# Changing a minibinder against an M67 family metallopeptidase

Target, an M67 family metallopeptidase from Chloroflexota: MTNFYLNLGTYTEICSHAASQSSAEVCGLIGGCWKPFDRAAFGEQVISIPNIAAQPEVTFLMEPRAQVQAMTRFAKAGLDTIGIFHSHPKGMDRPSQTDIRECAYPDVIFLIVCPAIYAEWTAERPPTINGMVMTAWRIRNGEATAVTIKVSE

Starting binder: MTFEEVKEKYPKIGYIVEQLGKEFSGRSALRAYILYQKQQPQVAEQIEKILPDLSNEEKQKVWEAAVKYLRKKLKEHLASL

Structure prediction before any mutation:
């Protein structure tokens, strides 16, 4: 997997949601389509899920019933669950060791939303929206590998 | 392409995918969805291993038919809970 595609509207929705919650991690799922032989995934819908972690300012735990409901809604729309996002409102632009160790979805793309001031600037970095930027990662065998986010329109 | 066409043209892939479709039995809804997410790249890996000479377009068609079958099996399992 090399590229994760989002339209600008979807990207903006996720960034704005994260920006609205400066004191807590937000999280959710992205529904879309895999194109594995083009090394690409296409995000089409986002569903935010309540964070029920005991310490939501530094970690996330998606509410299980809402997870099932979101995946069911994606399936009814003909979509697959292709991404999981959460925010680091005061943290780094990459998965923590806890994120990597506790990833329940090892084969979906793991997305971090954080303030742009904490993110590394690169020519390939996606747009900053409401002070937030997103990075994408594939987590396998205890390792996170960067995936390029492509934002269109 | 339909999954029936996959089984006819590529019987080894068809068999593997049918076995994957049986793995939902006994799982909670959340665990079944997580399993289904894991199966999607597993099918892609099997297609590359077994059918390396197919064009990427044909590999994608085979994969899509296989995943549609697995999604059907997942839906049947979820309805039984």
């Amino acid at each position: 997997m090399t590229n994760f595609y989002l339209n600008l509207g979807t990207y903006t929705e996720i960034c704005s949601h994260a920006a609205s919650q400066s004191s807590a991690e937000v999280c959710g799922l992205i529904g879309g389509c895999w194109k594995p032989f083009d090394r690409a995934a296409f995000g089409e819908q986002v569903i935010s899920i309540p964070n029920i972690a005991a310490q939501p300012e530094v970690t996330f735990l998606m509410e299980p019933r809402a997870q099932v409901q979101a995946m069911t809604r994606f399936a009814k729309a003909g979509l697959d669950t292709i991404g999981i996002f959460h925010s680091h409102p005061k943290g780094m632009d990459r998965p923590s060791q806890t994120d990597i160790r506790e990833c329940a979805y090892p084969d979906v793309i793991f997305l971090i939303v954080c303030p742009a001031i904490y993110a590394e600037w690169t020519a390939e970095r996606p747009p900053t929206i409401n002070g937030m930027v997103m990075t994408a990662w594939r987590i396998r065998n205890g390792e996170a590998t960067a995936v390029t986010i492509k934002v269109s329109e | 392409m339909t999954f029936e066409e996959v089984k006819e043209k590529y019987p080894k892939i068809g068999y593997i995918v049918e076995q994957l479709g049986k793995e939902f039995s006994g799982r909670s809804a959340l665990r079944a969805y997580i399993l289904y997410q894991k199966q999607q790249p597993q099918v892609a890996e099997q297609i590359e291993k077994i059918l390396p000479d197919l064009s990427n377009e044909e590999k994608q068609k085979v994969w899509e038919a296989a995943v549609k079958y697995l999604r059907k099996k997942l839906k049947e399992h979820l309805a039984s809970l």

All structures and binding effects described here are computed, not measured.

1. Problem: The binder's Leu30 rests against target Pro64, Gln67 and Val68, and Ile47 against target Phe37, both from helix 3. Glu64, in helix 4, forms a salt bridge with target Lys35. What follows from Leu30 to Gln, Ile47 to Val and Glu64 to Ser?

Solution: Predicted binding is much weaker, so the start remains the working design. Val47 still meets Phe37, but Gln30 only grazes the target and Ser64 loses the bridge. The losses may add up, though their shares are unknown.

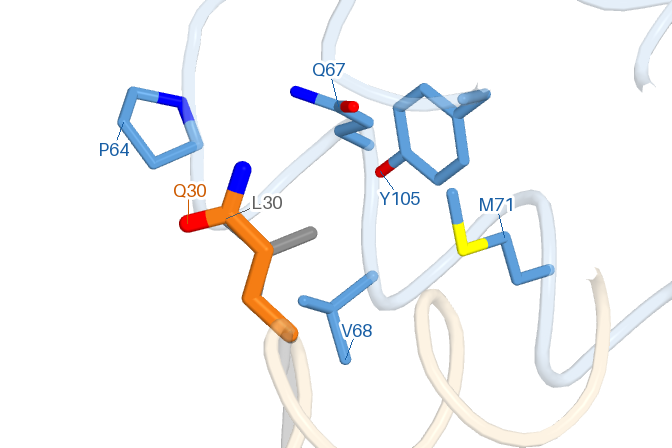
Leu30 to Gln near target Gln67 and Val68, with the old side chain gray, the new one orange and target residues blue. Throughout, dashed lines are the polar contacts of just the one model drawn; a bond that most other predictions lack is treated as absent in the text.

2. Problem: Binder Gln40, in helix 3, hydrogen-bonds to target Trp34 and lies against it and Asp80. How does Gln40 to Val fare?

Solution: The change is predicted to be beneficial and enters the working design. Valine keeps only the Trp34 contact. A compact nonpolar group may suit that ring better than a flexible amide.

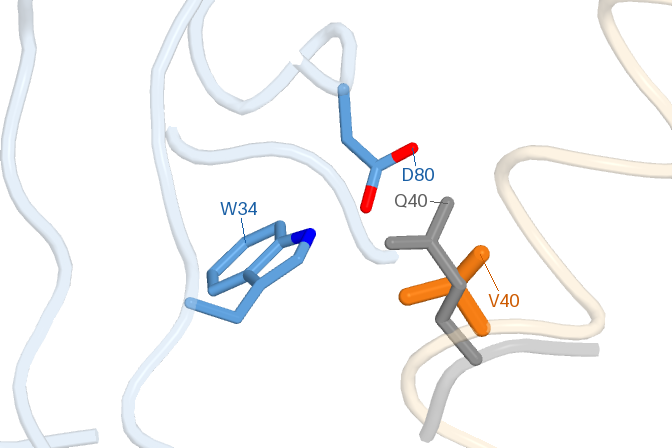
Gln40 to Val beside target Trp34 and Asp80.

3. Problem: Binder Leu30 touches target Pro64, Gln67 and Val68, while Glu64 now just brushes target Lys35. What do Leu30 to Phe and Glu64 to Tyr do?

Solution: They are expected to hurt and are dropped. Phe30 meets target Val68 and Met71, Tyr64 finds no stable partner, and binder Gln37 loses a hydrogen bond to the target's Thr81 backbone. The bulkier ring at 30 may displace helix 3.

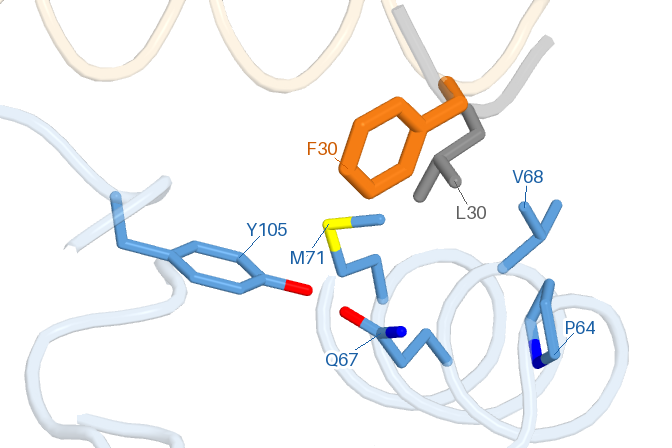
Leu30 to Phe near target Gln67, Val68 and Met71.

4. Problem: Binder Leu30 sits by target Val68, Val40 touches target Trp34, and Arg71, in helix 4, pairs with target Asp80. What about Leu30 to Ala, Val40 to Pro and Arg71 to Asp?

Solution: This variant is a far poorer predicted binder and is discarded. It cannot be placed reliably on the target, so its contacts are unknown. Proline may distort helix 3, and Asp71 could repel Asp80.

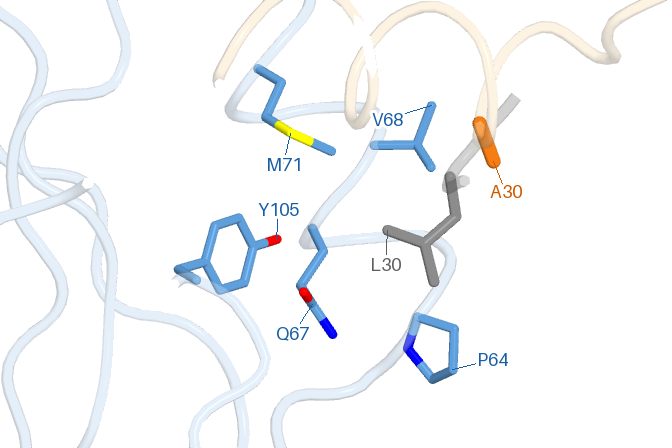
Leu30 to Ala, with target Pro64, Gln67 and Val68.

5. Problem: Binder Lys38, in helix 3, grazes target Asp107, Glu64 grazes target Lys35, and Arg71 bridges to target Asp80. What comes of Lys38 to Phe, Glu64 to Arg and Arg71 to Met?

Solution: The set is predicted to be neutral, and the working design stands. Phe38 reaches target Ala104 and Pro106, and Met71 meets target Ala75. Arg64 takes over the Asp80 bridge, suggesting that the positive partner can come from another position.

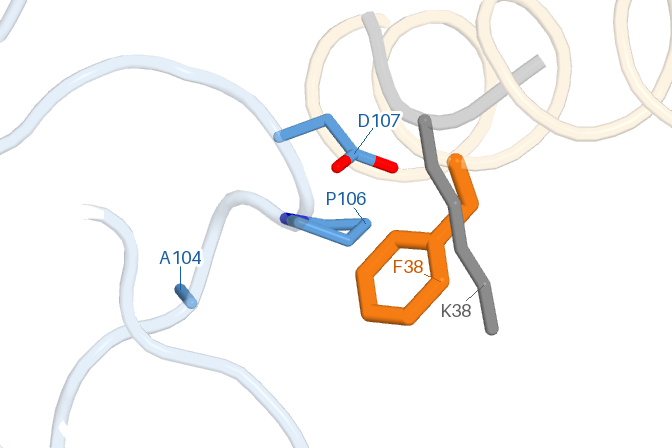
Lys38 to Phe near target Ala104, Pro106 and Asp107.

6. Problem: In binder helix 3, Ile34 touches target Tyr105, Lys38 skims target Asp107, and Glu48 lies against target Phe37. How do Ile34 to Val, Lys38 to Ile and Glu48 to Lys perform?

Solution: They are predicted to be deleterious and are not kept. Val34 and Lys48 retain their partners and Ile38 meets target Pro106, but binder Glu45 loses its salt bridge to target Arg140. The contacts leave the cause unclear.

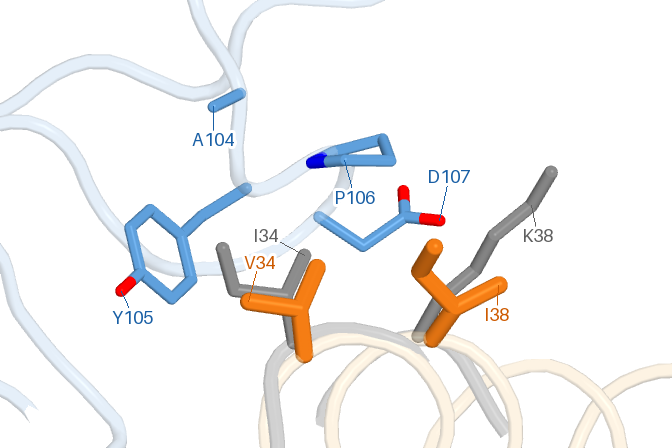
Ile34 to Val and Lys38 to Ile near target Tyr105, Pro106 and Asp107.

7. Problem: In binder helix 3, Tyr33 covers target Val68, Met71 and Thr72 and hydrogen-bonds to Thr72, while Pro41 touches target Asp107. What is the effect of Tyr33 to Arg with Pro41 to Glu?

Solution: The pair is expected to hurt badly and is dropped. Arg33 keeps the hydrogen bond but leaves Val68. Glu41 bridges to target Arg138 and Arg140 but sits close to the negative Asp107. Repulsion and lost nonpolar contact probably outweigh the new bridges.

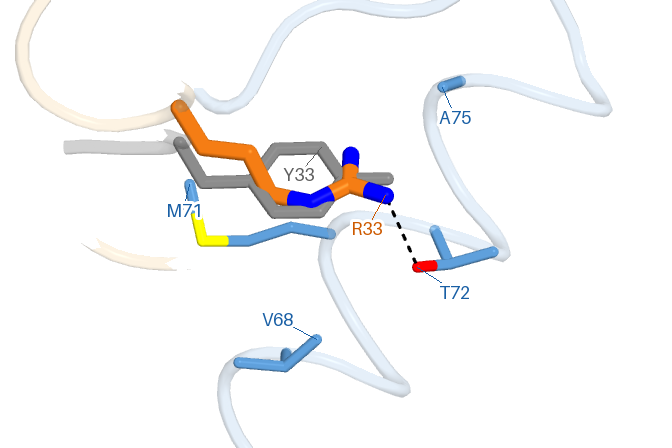
Tyr33 to Arg near target Val68, Met71 and Thr72.

8. Problem: Along binder helix 3, Val40 meets target Trp34, Ala44 meets target Pro36 and Phe37, and Glu48 meets Phe37. What happens with Val40 to Ile, Ala44 to Leu and Glu48 to Asn?

Solution: Predicted binding is far weaker, and the working design stays. Ile40 and Leu44 keep their partners, but binder Ile47 and Asn48 lose touch with Phe37, and binder Asn56 loses its hydrogen bond to that residue's backbone. The larger side chains may wedge the surfaces apart.

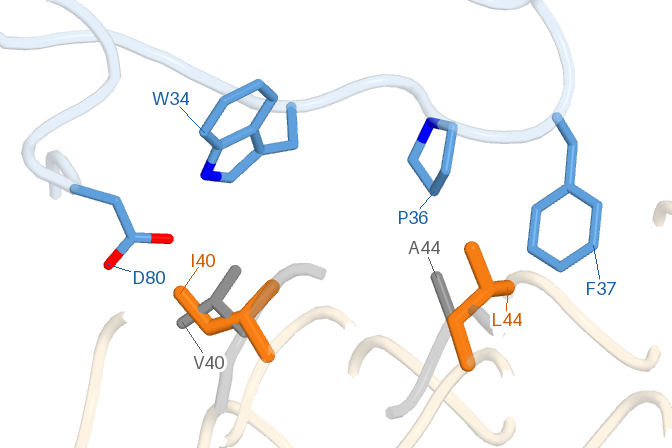
Ala44 to Leu and Val40 to Ile near target Trp34, Pro36 and Phe37.

9. Problem: Binder Tyr33 touches target Val68, Met71 and Thr72, whereas Lys75, in helix 4, has no lasting target contact. How do Tyr33 to Leu and Lys75 to Leu fare?

Solution: Together they are predicted to be advantageous, and both join the working design. Leu33 holds Val68 and Met71 without the Thr72 hydrogen bond, and Leu75 reaches target Ala75 and Lys76. Broader nonpolar coverage of this target helix is a plausible reason, even though the binder's Glu45 bridge is lost.

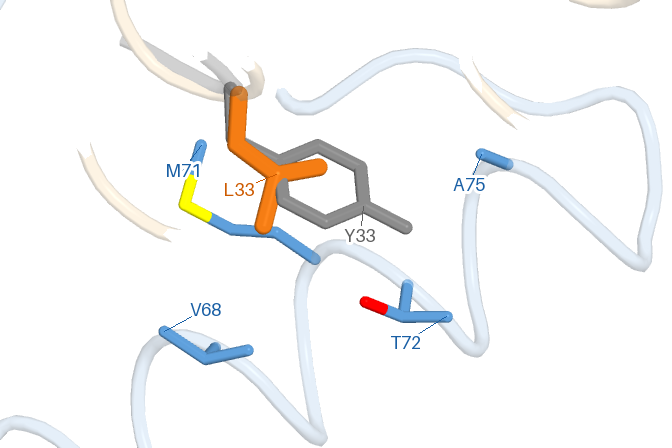
Tyr33 to Leu near target Val68, Met71 and Thr72.

10. Problem: Binder Glu64 now pairs with target Lys35, and Arg71 pairs with target Asp80 while touching target Ala75 and Gly78. What do Glu64 to Asp and Arg71 to Gln bring?

Solution: The variant is a poorer predicted binder and is set aside. The shorter Asp64 scarcely reaches Lys35, and Gln71 hydrogen-bonds to Asp80 and the target's Leu79 backbone. These bonds apparently cannot replace the salt bridges.

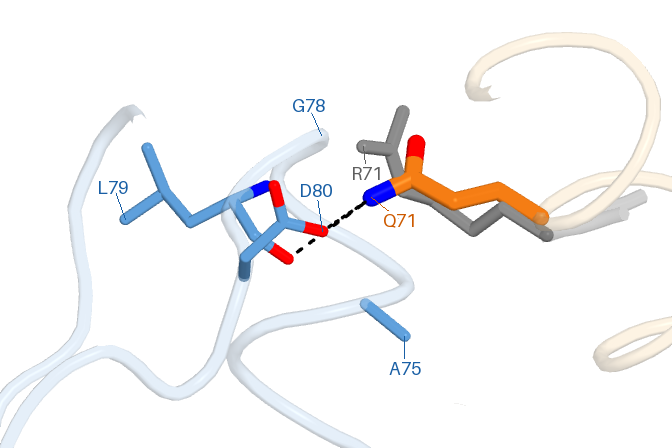
Arg71 to Gln near target Gly78, Leu79 and Asp80.

11. Problem: Binder Leu30 touches target Gln67 and Val68. In helix 4, Trp63 lies against target Trp34, Pro36 and Phe37, and Leu78 against target Thr72. What follows from Leu30 to Gly, Trp63 to Leu and Leu78 to Met?

Solution: They are predicted to be tolerated, without gain, and are not adopted. Leu63 and Met78 keep their partners, while Gly30 hardly reaches Val68. Leu30 thus seems dispensable here, which cautions against blaming earlier setbacks on its loss alone.

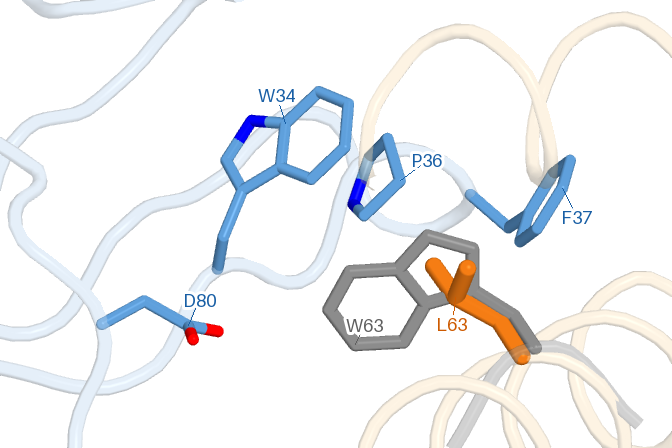
Trp63 to Leu near target Trp34, Pro36 and Phe37.

12. Problem: Binder Leu33 rests on target Val68 and Met71, and Ile47 on target Phe37. What about Leu33 to Ile with Ile47 to Tyr?

Solution: Predicted binding is weaker, so neither is kept. Both retain their partners, but binder Ala44 loses Phe37. Isoleucine's branching or tyrosine's bulk may fit less well, though the contacts do not settle it.

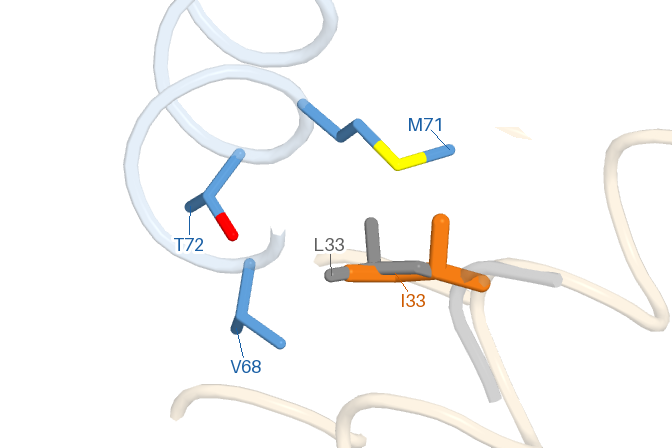
Leu33 to Ile beside target Val68, Met71 and Thr72.

13. Problem: Binder Glu48 touches target Phe37. In helix 4, Gln60 meets target Lys35 and Phe37 and hydrogen-bonds to the target's Trp34 backbone, while Val67 grazes target Asp80. How do Glu48 to Gln, Gln60 to Arg and Val67 to Thr perform?

Solution: The predicted effect is neutral, leaving the working design unchanged. Gln48 stays on Phe37, Thr67 has no stable contact, and Arg60 trades the old contacts for a salt bridge to target Asp38, perhaps an even exchange.

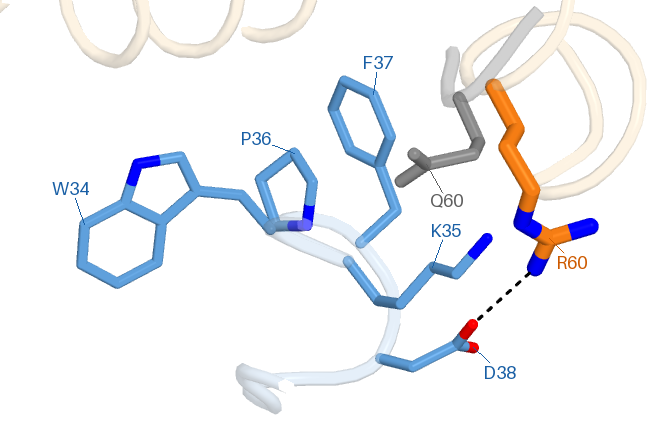
Gln60 to Arg near target Trp34, Lys35, Phe37 and Asp38.

14. Problem: Binder Glu48 lies against target Phe37. What does Glu48 to Asn do alone?

Solution: It is expected to make little difference and is not adopted. Asn48 still touches the ring, so charge seems unnecessary here. This points toward the changes at 40 and 44 as the trouble in variant 8.

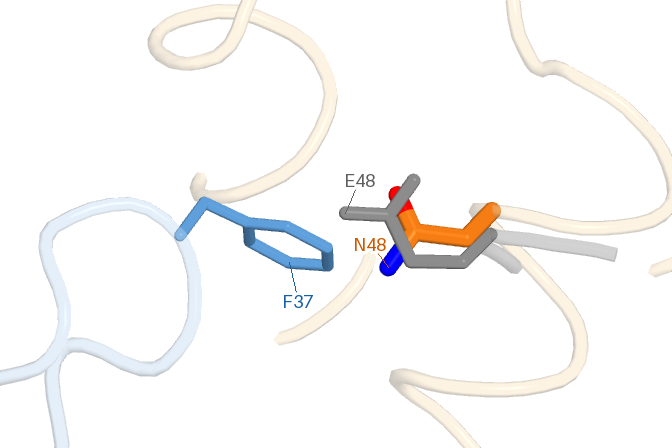
Glu48 to Asn beside target Phe37.

15. Problem: In binder helix 3, Gln37 touches target Thr81, Pro41 touches target Asp107, and Ile50 has no lasting target contact. What comes of Gln37 to Ile, Pro41 to Ala and Ile50 to Asn?

Solution: The set is expected to help and is carried into the working design. Ile37 adds target Tyr105 to its Thr81 contact, Ala41 stays against Asp107, and Asn50 remains off the interface. Extra nonpolar contact and alanine's preference for helices may both contribute.

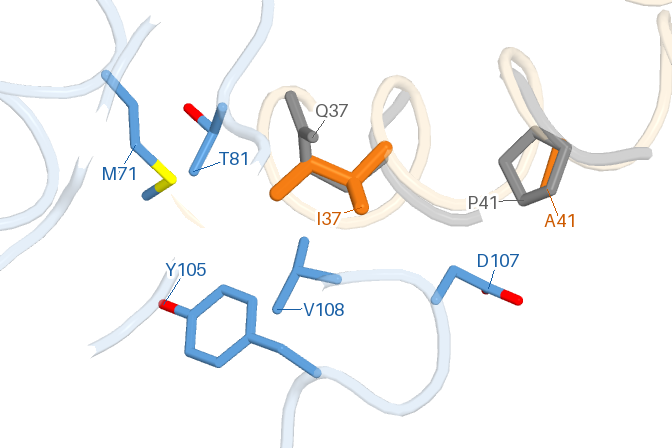
Gln37 to Ile and Pro41 to Ala near target Thr81, Tyr105 and Asp107.

16. Problem: Binder Leu30 touches target Val68, Leu33 touches target Val68 and Met71, and Leu78 touches target Thr72. How do Leu30 to Val, Leu33 to Gln and Leu78 to Phe fare?

Solution: They are predicted to be damaging and are dropped. Val30 and Phe78 keep their partners, but Gln33 leaves Val68. As with arginine earlier, a polar side chain probably suits this nonpolar patch poorly.

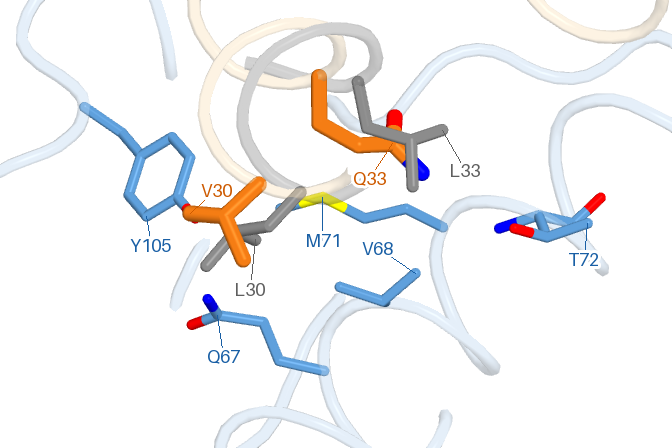
Leu33 to Gln and Leu30 to Val near target Val68 and Met71.

17. Problem: Binder Tyr36, in helix 3, hydrogen-bonds to target Asp80, and Trp63 lies against target Trp34, Pro36 and Phe37. What do Tyr36 to Lys and Trp63 to Tyr do?

Solution: Predicted binding is about the same, and the working design stands. Lys36 forms a salt bridge with Asp80 and Tyr63 keeps the same partners, so each seems to fill the old role.

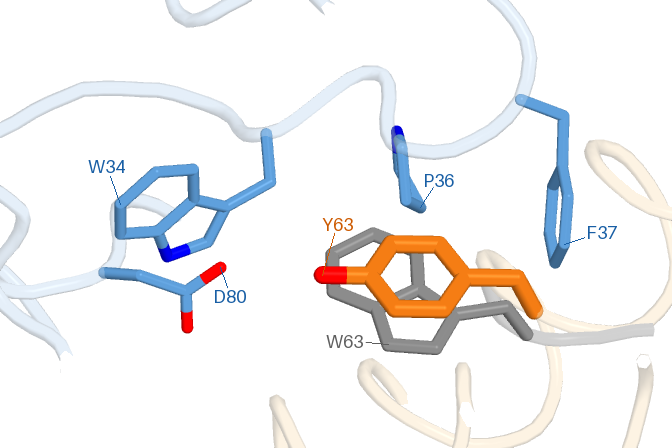
Trp63 to Tyr near target Trp34, Pro36 and Phe37.

The best design is variant 15, a far better predicted binder than the start, with a confidently modelled interface. It carries Tyr33 to Leu, Gln37 to Ile, Gln40 to Val, Pro41 to Ala, Ile50 to Asn and Lys75 to Leu.

Final binder: MTFEEVKEKYPKIGYIVEQLGKEFSGRSALRALILYIKQVAQVAEQIEKNLPDLSNEEKQKVWEAAVKYLRKKLLEHLASL

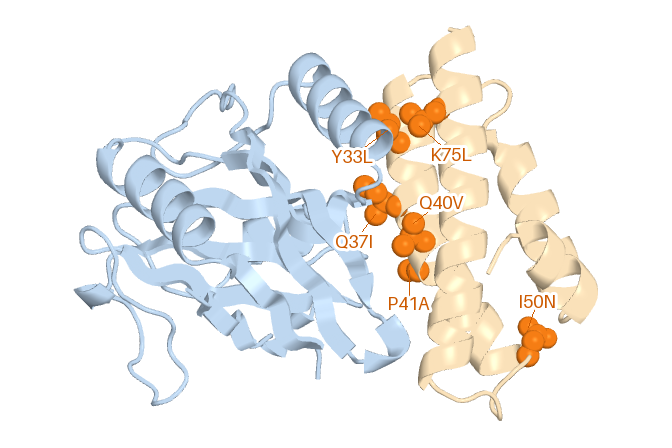
The final complex, with the target pale blue, the binder pale orange and side chains that differ from the start as orange spheres.

The predictions favor nonpolar coverage from binder helices 3 and 4: leucine at 33 and 75 along the target helix from Val68 to Lys76, and isoleucine at 34 and 37 against target Tyr105. Target Trp34, Pro36 and Phe37 suit a sizeable hydrophobic or aromatic residue at binder 63, supported by Ile47 and backbone hydrogen bonds from Asn56 and Gln60. Compact side chains are favored at binder 40, 41 and 44. Valine at 40 is the only gain isolated to one change, although its Trp34 contact does not persist in the final model.

The predictions also favor a positive partner for target Asp80, here binder Arg71, with binder Glu64 reaching target Lys35. They weigh against polar side chains at binder 33, added bulk or proline around 40 and 44, and negative charge beside target Asp80 or Asp107, though each warning rests on variants with several changes.